Q: The target is the bacterial co-chaperonin GroES, with this sequence: MGLKPLNDRVIVQRKEEEEKTAGGIYIPDSAKEKPQNGVVLAAGPECKTVKDGDIVLFAKYAGSEFSMDGDELIIMREDDILGVFA

The starting antibody Fv is: VH: EVQLVESGGGLVQPGGSLRLSCAASGFIFKLYTMNWVRQAPGKGLEWVGEILPLYYKFTTHYAESVKGRFTISRDDSKNSLYLQMNSLKTEDTAVYYCARQHPYDFYSPNSKNRDMPWGQGTTVTVSS VL: DIVMTQTPLSLSVTPGQPASISCKSSQSLLDSNGKTLLNWVLQKPGQSPQRLIYEVSNRASGVPDRFSGSGSGTDFTLKISRVEAEDVGVYYCMQTLEGLTFGQGTKLEIK

Structure prediction before any mutation:
């Protein structure tokens, strides 16, 4: 990976949002404003909890979006991460 | 520009070992599942196995024909995929390709990243 | 194991004419996101394989629109509306749901 996050910054790739429930019903727009899941690609040297490979929950508009090699990524502070999945 | 370059092929006797490498560039290697696929002379394509990214704990799966003899590994810091082949048989003679596979669980609005690029292949010949 | 069965195994076509290749899977290729993971791959003579179609009907980058994919359930079809000389090679259907599994291949020739 050619970009290293500084301080407590974290680079995340967002997971695909499901447009339907298991029964095929469309997810309403209000549910789409809920927090998002993503995978941590790189955690900066001052991150205390989050590490590479973690699946995390974060607010939909957290951080700054950018592209690298055609992949859409988000850089945010560790504090913008709401939780880490087990 | 996405590139995959296999190396390490050659002539080896039955029962021998060989290690193949696949060097990747032009994409974020650690995001992707990587595959080995082979093609015996004059035959069709045959899947060898896969290795998933770190967030799937580098889980591997193998075709039954190579289980226990072949091991796939990756080094994300070197953008490299490996195939260790042990106890080689004449039926392992083939051109070996690496291929990139996009994990279907992740957001990817750019259709180029859903492409499945293949390397040029490296030839393994297992012969007495 | 998922088995992919292609027909025909060989096809000889006059330039400018259509071609059609069928593929059947032994089981559903539907993933948890509602996508059917059926692909078409072309290997031109002396070249590495290249994916033409993914998710049944989506063309990969740079693939001409004369290639189209269709199908549902376990039955799938690749169509070439007007075969050109550059289309010669071996066509494989391929599933990506559980590992990769290929059909036997269909060799396309120009007559």
């Amino acid at each position: 990976m050619g970009l290293k996050p500084l301080n407590d910054r974290v680079i995340v790739q967002r997971k695909e949002e499901e447009e339907k429930t298991a029964g095929g019903i469309y997810i309403p727009d209000s549910a789409k404003e809920k927090p998002q899941n993503g995978v941590v690609l790189a955690a900066g040297p001052e991150c205390k909890t989050v590490k590479d490979g973690d699946i995390v929950l974060f607010a939909k508009y957290a951080g700054s979006e950018f592209s690298m090699d055609g992949d859409e990524l988000i850089i945010m502070r560790e504090d913008d991460i709401l939780g880490v999945f087990a | 520009e996405v590139q995959l370059v296999e190396s390490g092929g050659g002539l080896v006797q039955p029962g021998g070992s060989l290690r193949l490498s696949c060097a990747a560039s032009g994409f974020i290697f650690k995001l992707y599942t990587m595959n080995w696929v082979r093609q015996a002379p004059g035959k069709g394509l045959e899947w060898v196995g896969e290795i998933l990214p770190l967030y799937y704990k580098f889980t591997t799966h193998y075709a039954e024909s190579v289980k226990g003899r072949f091991t796939i590994s990756r080094d994300d810091s070197k953008n490299s995929l490996y195939l260790q082949m042990n106890s080689l048989k004449t039926e392992d003679t083939a051109v070996y390709y690496c291929a990139r596979q996009h994990p279907y669980d992740f957001y990817s609005p750019n259709s180029k990243n859903r492409d499945m690029p293949w390397g040029q292949g490296t030839t393994v010949t297992v012969s007495s | 194991d998922i088995v992919m069965t292609q027909t025909p195994l060989s096809l000889s076509v006059t330039p400018g004419q259509p071609a059609s290749i069928s593929c059947k899977s032994s089981q559903s290729l539907l993933d948890s996101n509602g996508k059917t993971l059926l692909n078409w791959v072309l290997q031109k003579p002396g070249q590495s394989p290249q994916r033409l179609i993914y998710e049944v009907s989506n063309r990969a980058s740079g693939v001409p629109d004369r290639f189209s994919g269709s199908g549902s359930g376990t039955d799938f079809t690749l169509k070439i509306s007007r075969v050109e000389a550059e289309d010669v090679g071996v066509y494989y259907c391929m599933q990506t749901l559980e590992g990769l599994t290929f059909g036997q291949g269909t060799k396309l020739e120009i007559k």

A: All structures and binding outcomes here are computed predictions, not measurements.

Q: Numbering each chain sequentially, what does light-chain N33F in CDR-L1 do?

A: Predicted affinity rises. Light-chain Asn33 only grazes target Glu18, whereas phenylalanine lies against target Glu16, Glu17 and Glu18, probably covering the nonpolar parts of this acidic loop. Among other shifts, heavy-chain Asp105 gains a salt bridge to target Lys15. This variant becomes the parent sequence.

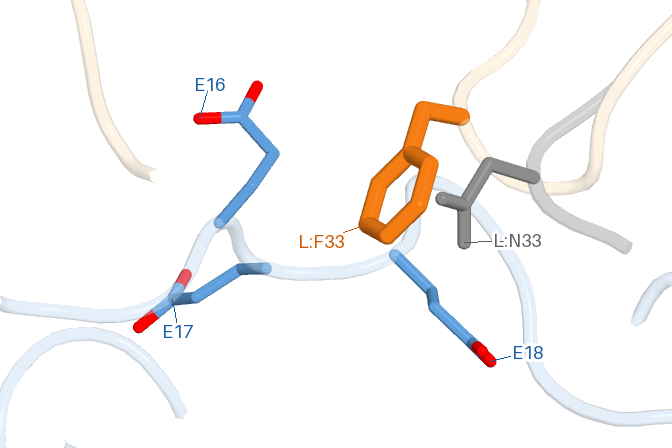
Light-chain N33F beside target Glu16, Glu17 and Glu18, with the old side chain gray, the new one orange and target residues blue. Only one of the repeated predictions is pictured each time, with dashes for its possible hydrogen bonds; the text goes by what most predictions agree on, which may be fewer bonds.

Q: What about heavy-chain L31Y in CDR-H1?

A: Computed binding goes down sharply. Heavy-chain Leu31 nestles against target Gln13, Leu41 and Asp71, and with tyrosine there is no reliable prediction of how the antibody sits. The larger ring may not fit that space, so leucine stays.

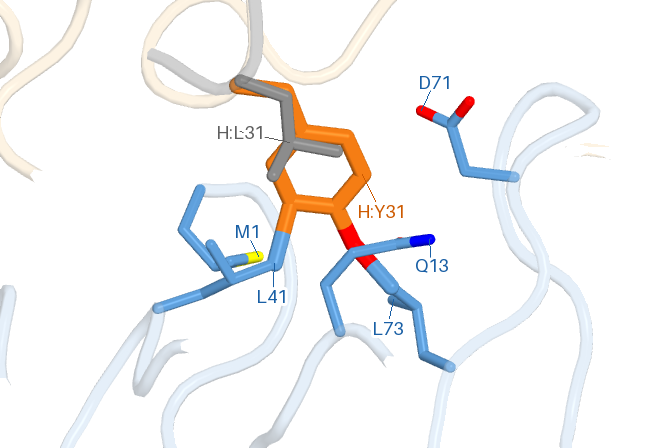
Heavy-chain L31Y with target Gln13, Leu41 and Asp71.

Q: How does heavy-chain D105G in CDR-H3 fare?

A: The modelled interface deteriorates. Glycine preserves the backbone hydrogen bond to target Glu16 but cannot form the salt bridge to target Lys15. Losing that charge pair, perhaps along with a more flexible loop, is the likely cost, and the parent sequence keeps aspartate.

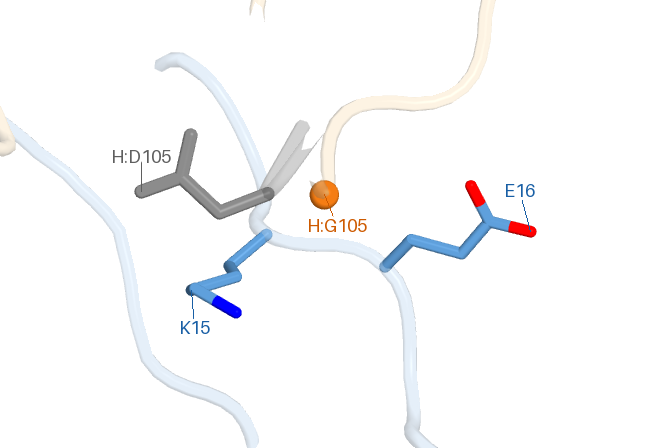
Heavy-chain D105G with target Lys15 and Glu16.

Q: And heavy-chain F106L, one position along?

A: Predicted affinity rises substantially, and the mutation joins the parent sequence. Heavy-chain Phe106 rests on target Gln13, while leucine touches both Gln13 and Lys15 of the target. A smaller, branched side chain may settle between them more easily than a flat ring, although the contact change is modest for so large a gain.

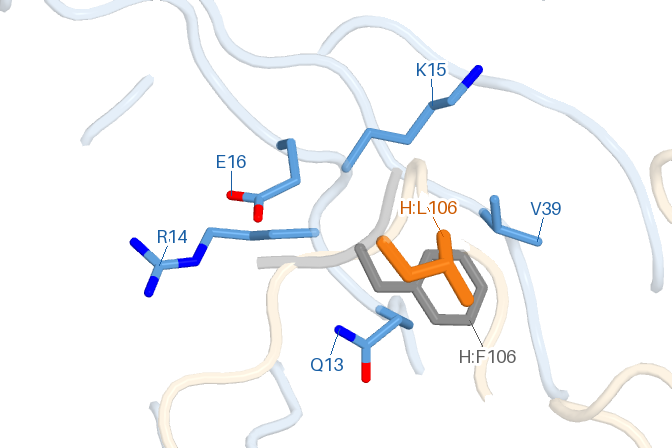
Heavy-chain F106L with target Gln13, Lys15 and Val39.

Q: What happens with heavy-chain N110R and N113S together in CDR-H3?

A: Computed binding drops steeply, and neither is kept. Heavy-chain Asn110 hydrogen-bonds to the backbone of target Gly70, whereas arginine merely brushes target Glu72. Serine retains the bond from heavy-chain Asn113 to target Asp71, but loses the bond to the target Asp69 backbone and the packing on target Gly70. The asparagines seem well sized for this loop, though the pair leaves each mutation's share unclear.

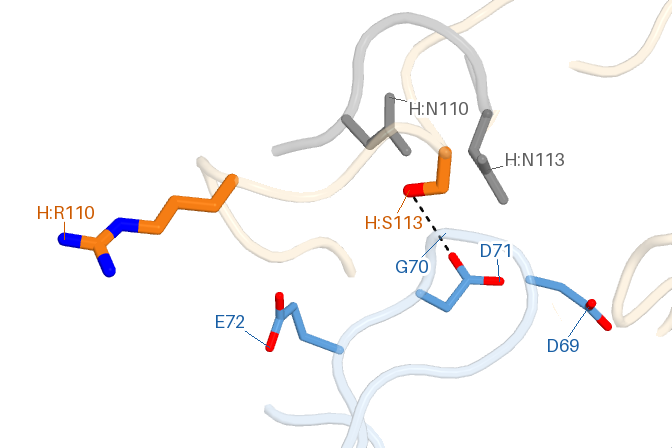
Heavy-chain N110R and N113S with target Asp69, Gly70, Asp71 and Glu72.

Q: What does heavy-chain L106W do?

A: It makes the modelled interface deteriorate badly. Tryptophan reaches target Arg14, Lys15, Gly38 and Val39 but leaves target Gln13, and heavy-chain Tyr107, Pro109 and Asn110 all lose contacts. The bulky indole probably pushes CDR-H3 out of position, so touching more of the target brings no benefit. Leucine remains.

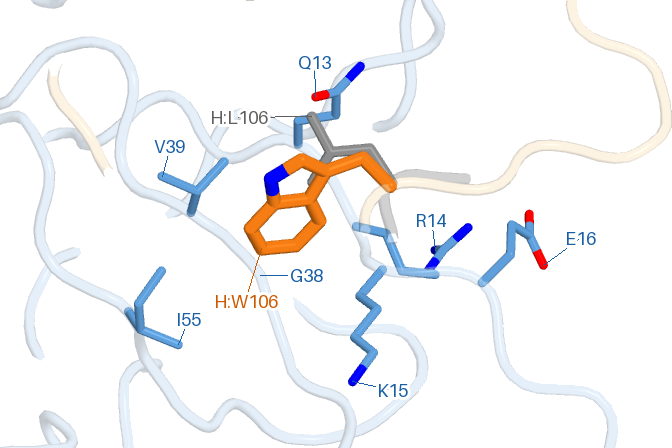
Heavy-chain L106W with target Gln13, Arg14, Lys15, Gly38 and Val39.

Q: How about heavy-chain F27E in CDR-H1?

A: Predicted affinity falls a long way. Heavy-chain Phe27 hardly meets target Asp69. Glutamate adds packing on target Met68 and Asp69 and hydrogen bonds involving the backbone, but brings its negative charge close to that same aspartate. Repulsion may outweigh the new contacts, and the phenylalanine, which stays, may also support its own loop.

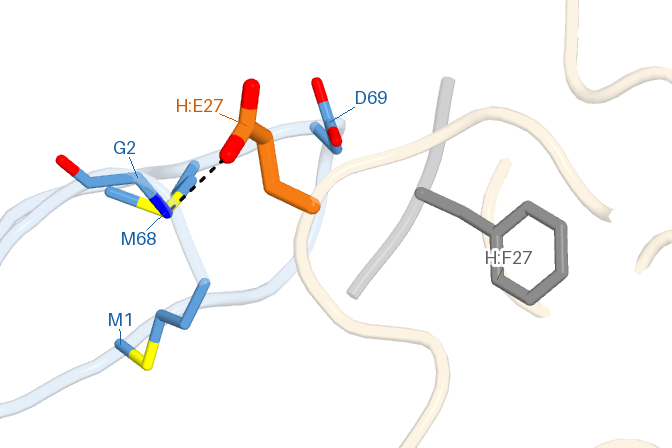
Heavy-chain F27E with target Gly2, Met68 and Asp69.

Q: What comes of heavy-chain M116F in CDR-H3?

A: Computed binding goes down, so methionine is retained. Neither side chain makes lasting contact with GroES. Heavy-chain Asn113 switches a hydrogen bond from the backbone of target Asp69 to that of target Gly70, but the contacts do not really explain the loss.

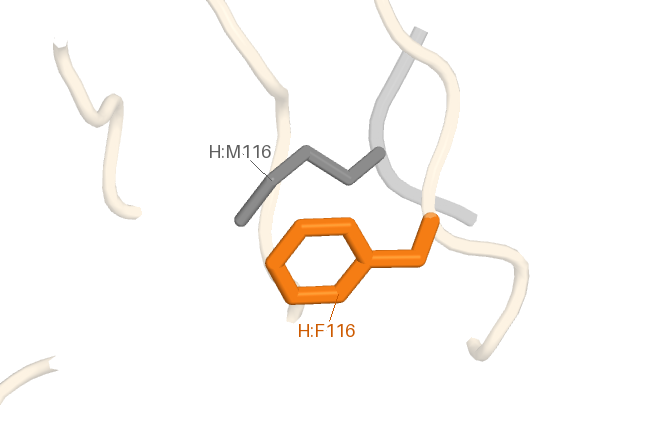
Heavy-chain M116F, with no target residue near enough to draw.

Q: And heavy-chain I28K in CDR-H1?

A: There is a large fall in predicted affinity. Heavy-chain Ile28 makes a hydrophobic contact with target Met68, while the lysine variant cannot be placed on the target with confidence. A charged group plausibly suits this greasy spot poorly, and the mutation is dropped.

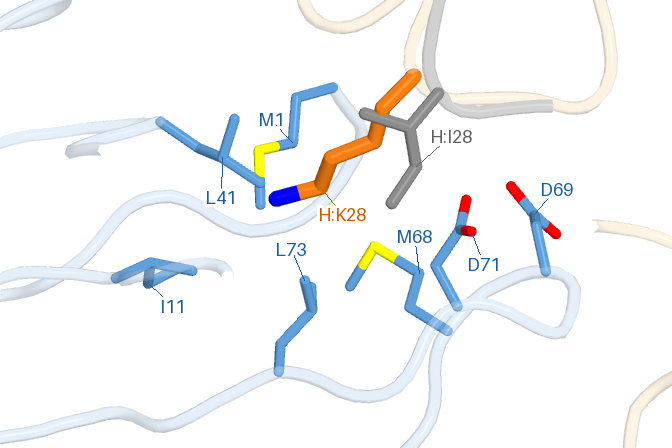
Heavy-chain I28K laid onto the pose of the parent sequence, with target Met1, Met68, Asp71 and Leu73.

Q: What is the effect of heavy-chain Y55I in CDR-H2?

A: The modelled interface deteriorates markedly. Heavy-chain Tyr55 spans the target's strand residues Val39, Gly53 and Ile55. Isoleucine still meets target Val39 and Gly53 but no longer reaches target Ile55. This surface appears to need the breadth of the ring as well as hydrophobic character, so tyrosine stays.

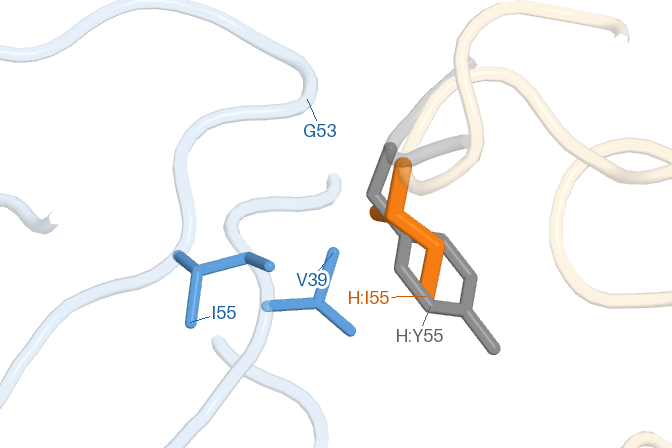
Heavy-chain Y55I with target Val39, Gly53 and Ile55.

Q: What if heavy-chain L106I and Y107W are combined?

A: Computed binding goes far down, and the parent sequence stands. Isoleucine keeps target Lys15 and adds a backbone bond to target Glu16, but loses target Gln13. Tryptophan leans on target Gln13 and Glu16, giving up the backbone hydrogen bonds that heavy-chain Tyr107 makes with target Gln13 and Arg14. This suggests the loop slips along the target strand, though either mutation could contribute.

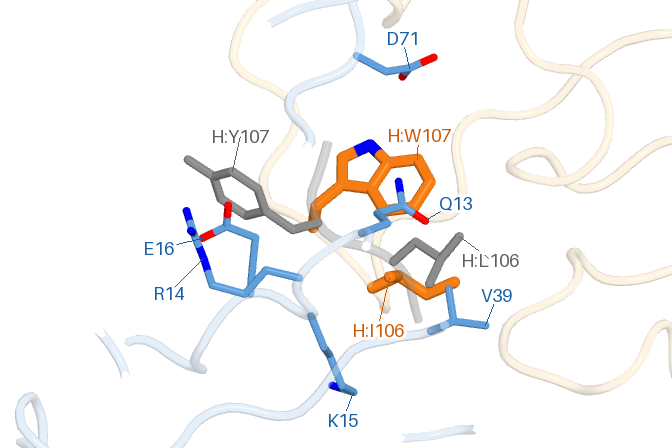
Heavy-chain L106I and Y107W with target Gln13, Arg14, Lys15 and Glu16.

Q: How does heavy-chain N110G compare with the parent sequence?

A: Its predicted affinity falls. The hydrogen bond from heavy-chain Asn110 to the target Gly70 backbone disappears, and glycine offers no stable contact in its place. Other contacts are unchanged, which suggests the amide itself is useful. Asparagine is kept.

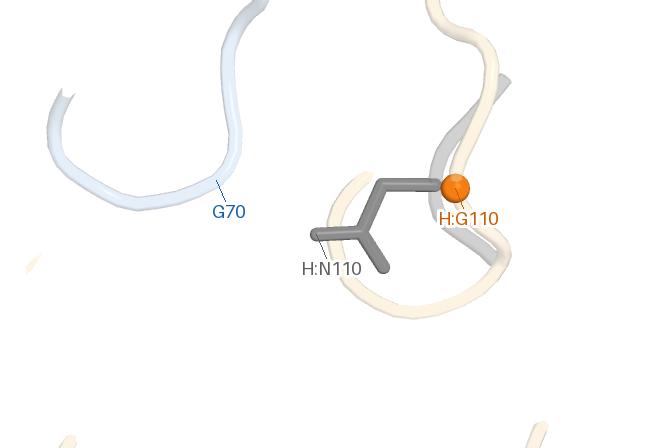
Heavy-chain N110G with target Gly70.

Q: And heavy-chain Y107W on its own?

A: The modelled interface deteriorates, though less than with the pair. Tryptophan keeps the backbone pairing with target Arg14 and spreads onto target Glu16, Glu65 and Glu72, but loses the bond to target Gln13. Farther off, heavy-chain Lys30 loses its salt bridge to target Asp52. Accommodating the larger ring may shift the antibody, and it is not carried forward.

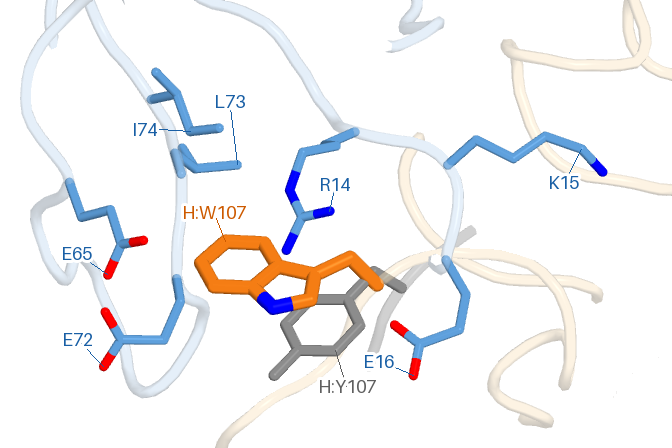
Heavy-chain Y107W with target Arg14, Glu16, Glu65 and Glu72.

Q: What does heavy-chain Y32F in CDR-H1 give?

A: A steep drop in computed binding. Heavy-chain Tyr32 both hydrogen-bonds to target Asp71 and rests against it, while phenylalanine has no persistent target contact. Heavy-chain Asn113 also loses its bond to the target Asp69 backbone. The hydroxyl appears to be an important partner for target Asp71 in this parent sequence, so it stays.

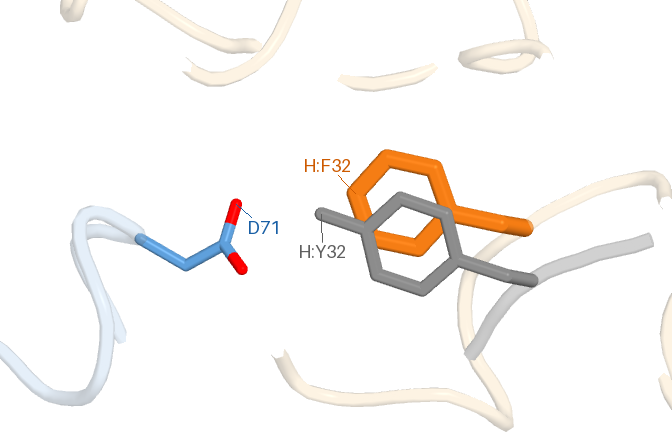
Heavy-chain Y32F with target Asp71.

Q: What about heavy-chain L31T with light-chain F33R?

A: Predicted affinity is essentially unchanged, and neither is adopted. Threonine holds on to target Leu41 but not target Gln13 or Asp71, and arginine loses the packing of light-chain Phe33 on target Glu16. Heavy-chain Tyr32 and Asn110 lose their hydrogen bonds too. New packing by heavy-chain Ile28, Leu106 and Tyr107, on target Leu73, Val39 and Glu72 respectively, may compensate. Neither mutation is shown to be neutral alone.

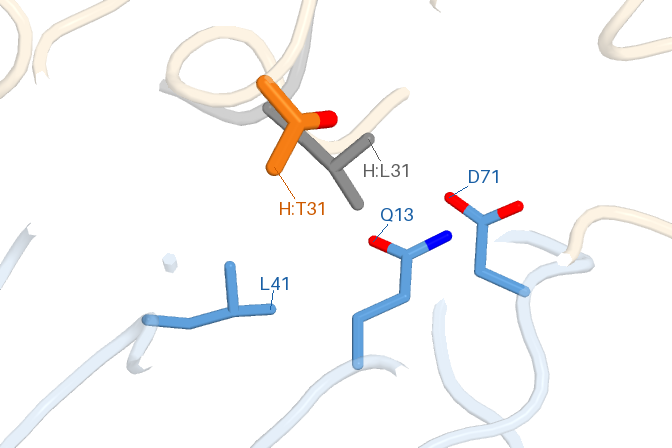
Heavy-chain L31T with target Gln13, Leu41 and Asp71.

Q: How does heavy-chain Y107D turn out?

A: Computed binding goes down. Aspartate preserves the backbone hydrogen bonds and adds a salt bridge to target Arg14, but it also sits near the like charge of target Glu16. Repulsion, or the loss of the ring's surface, may cost more than the salt bridge returns. Tyrosine remains.

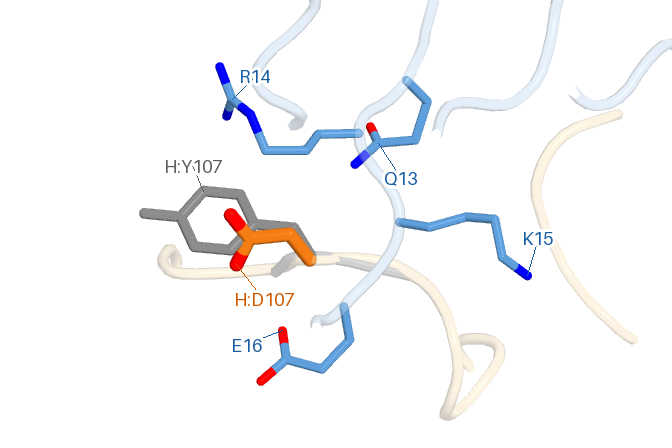
Heavy-chain Y107D with target Gln13, Arg14 and Glu16.

Q: And heavy-chain H102R in CDR-H3 with light-chain D31N in CDR-L1?

A: The modelled interface improves, and both enter the parent sequence. Heavy-chain His102 scarcely reaches target Asp71, whereas arginine forms a salt bridge with it, as heavy-chain Leu31 and Tyr32 let go of that aspartate. Light-chain residue 31 has no regular target contact in either form, though removing its charge could help near an acidic surface. The salt bridge is the more visible explanation, but the two effects cannot be separated.

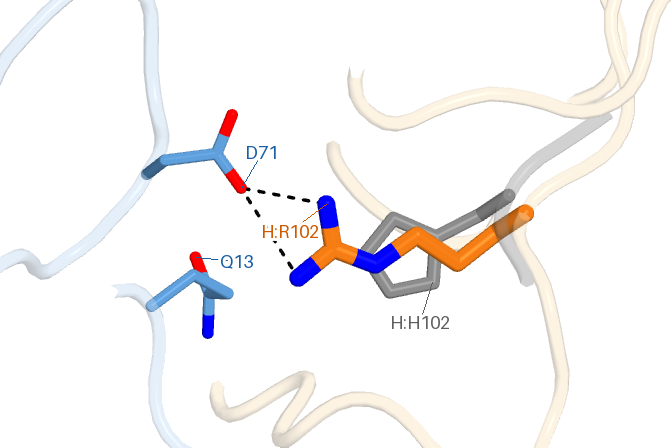
Heavy-chain H102R with target Gln13 and Asp71.

Q: Which variant ranks highest overall?

A: The one carrying heavy-chain H102R and F106L with light-chain D31N and N33F. Its predicted affinity is far above that of the start, and its interface is modelled with confidence. Its sequence is: VH: EVQLVESGGGLVQPGGSLRLSCAASGFIFKLYTMNWVRQAPGKGLEWVGEILPLYYKFTTHYAESVKGRFTISRDDSKNSLYLQMNSLKTEDTAVYYCARQRPYDLYSPNSKNRDMPWGQGTTVTVSS VL: DIVMTQTPLSLSVTPGQPASISCKSSQSLLNSFGKTLLNWVLQKPGQSPQRLIYEVSNRASGVPDRFSGSGSGTDFTLKISRVEAEDVGVYYCMQTLEGLTFGQGTKLEIK

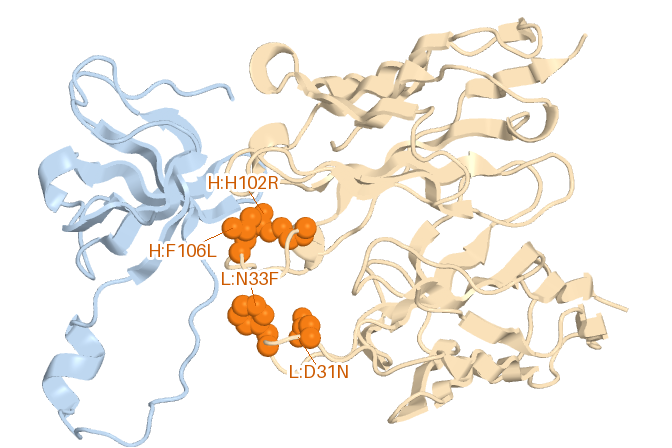
The whole final complex, with GroES pale blue, the antibody pale orange and side chains that differ from the start as orange spheres.

Q: What does this target want from a binder?

A: The predictions favor a CDR-H3 whose backbone pairs with the target stretch from Gln13 to Glu16. That goes with heavy-chain Asp105 opposite target Lys15, a compact leucine at heavy-chain 106 and tyrosine at heavy-chain 107. Nearby, light-chain Phe33 covers the target's glutamate loop better than asparagine does.

Around target Gly70 and Asp71, they favor hydrogen-bond donors and a complementary charge: heavy-chain Asn110 and Asn113, plus heavy-chain Tyr32 or Arg102 engaging the aspartate, the arginine being assessed only alongside light-chain Asn31. The target's nonpolar strand residues are best met by heavy-chain Ile28 on target Met68, heavy-chain Leu31 on target Leu41 and heavy-chain Tyr55 across target Val39 and Ile55, with heavy-chain Lys30 pairing with target Asp52.

The predictions disfavor bulky rings at heavy-chain 31 and 106, tryptophan at heavy-chain 107, lysine at heavy-chain 28, new negative charges beside target Asp69 or Glu16, and trimming away side chains that make polar contacts. Extra contacts often fail to pay when they displace existing ones or bring like charges together.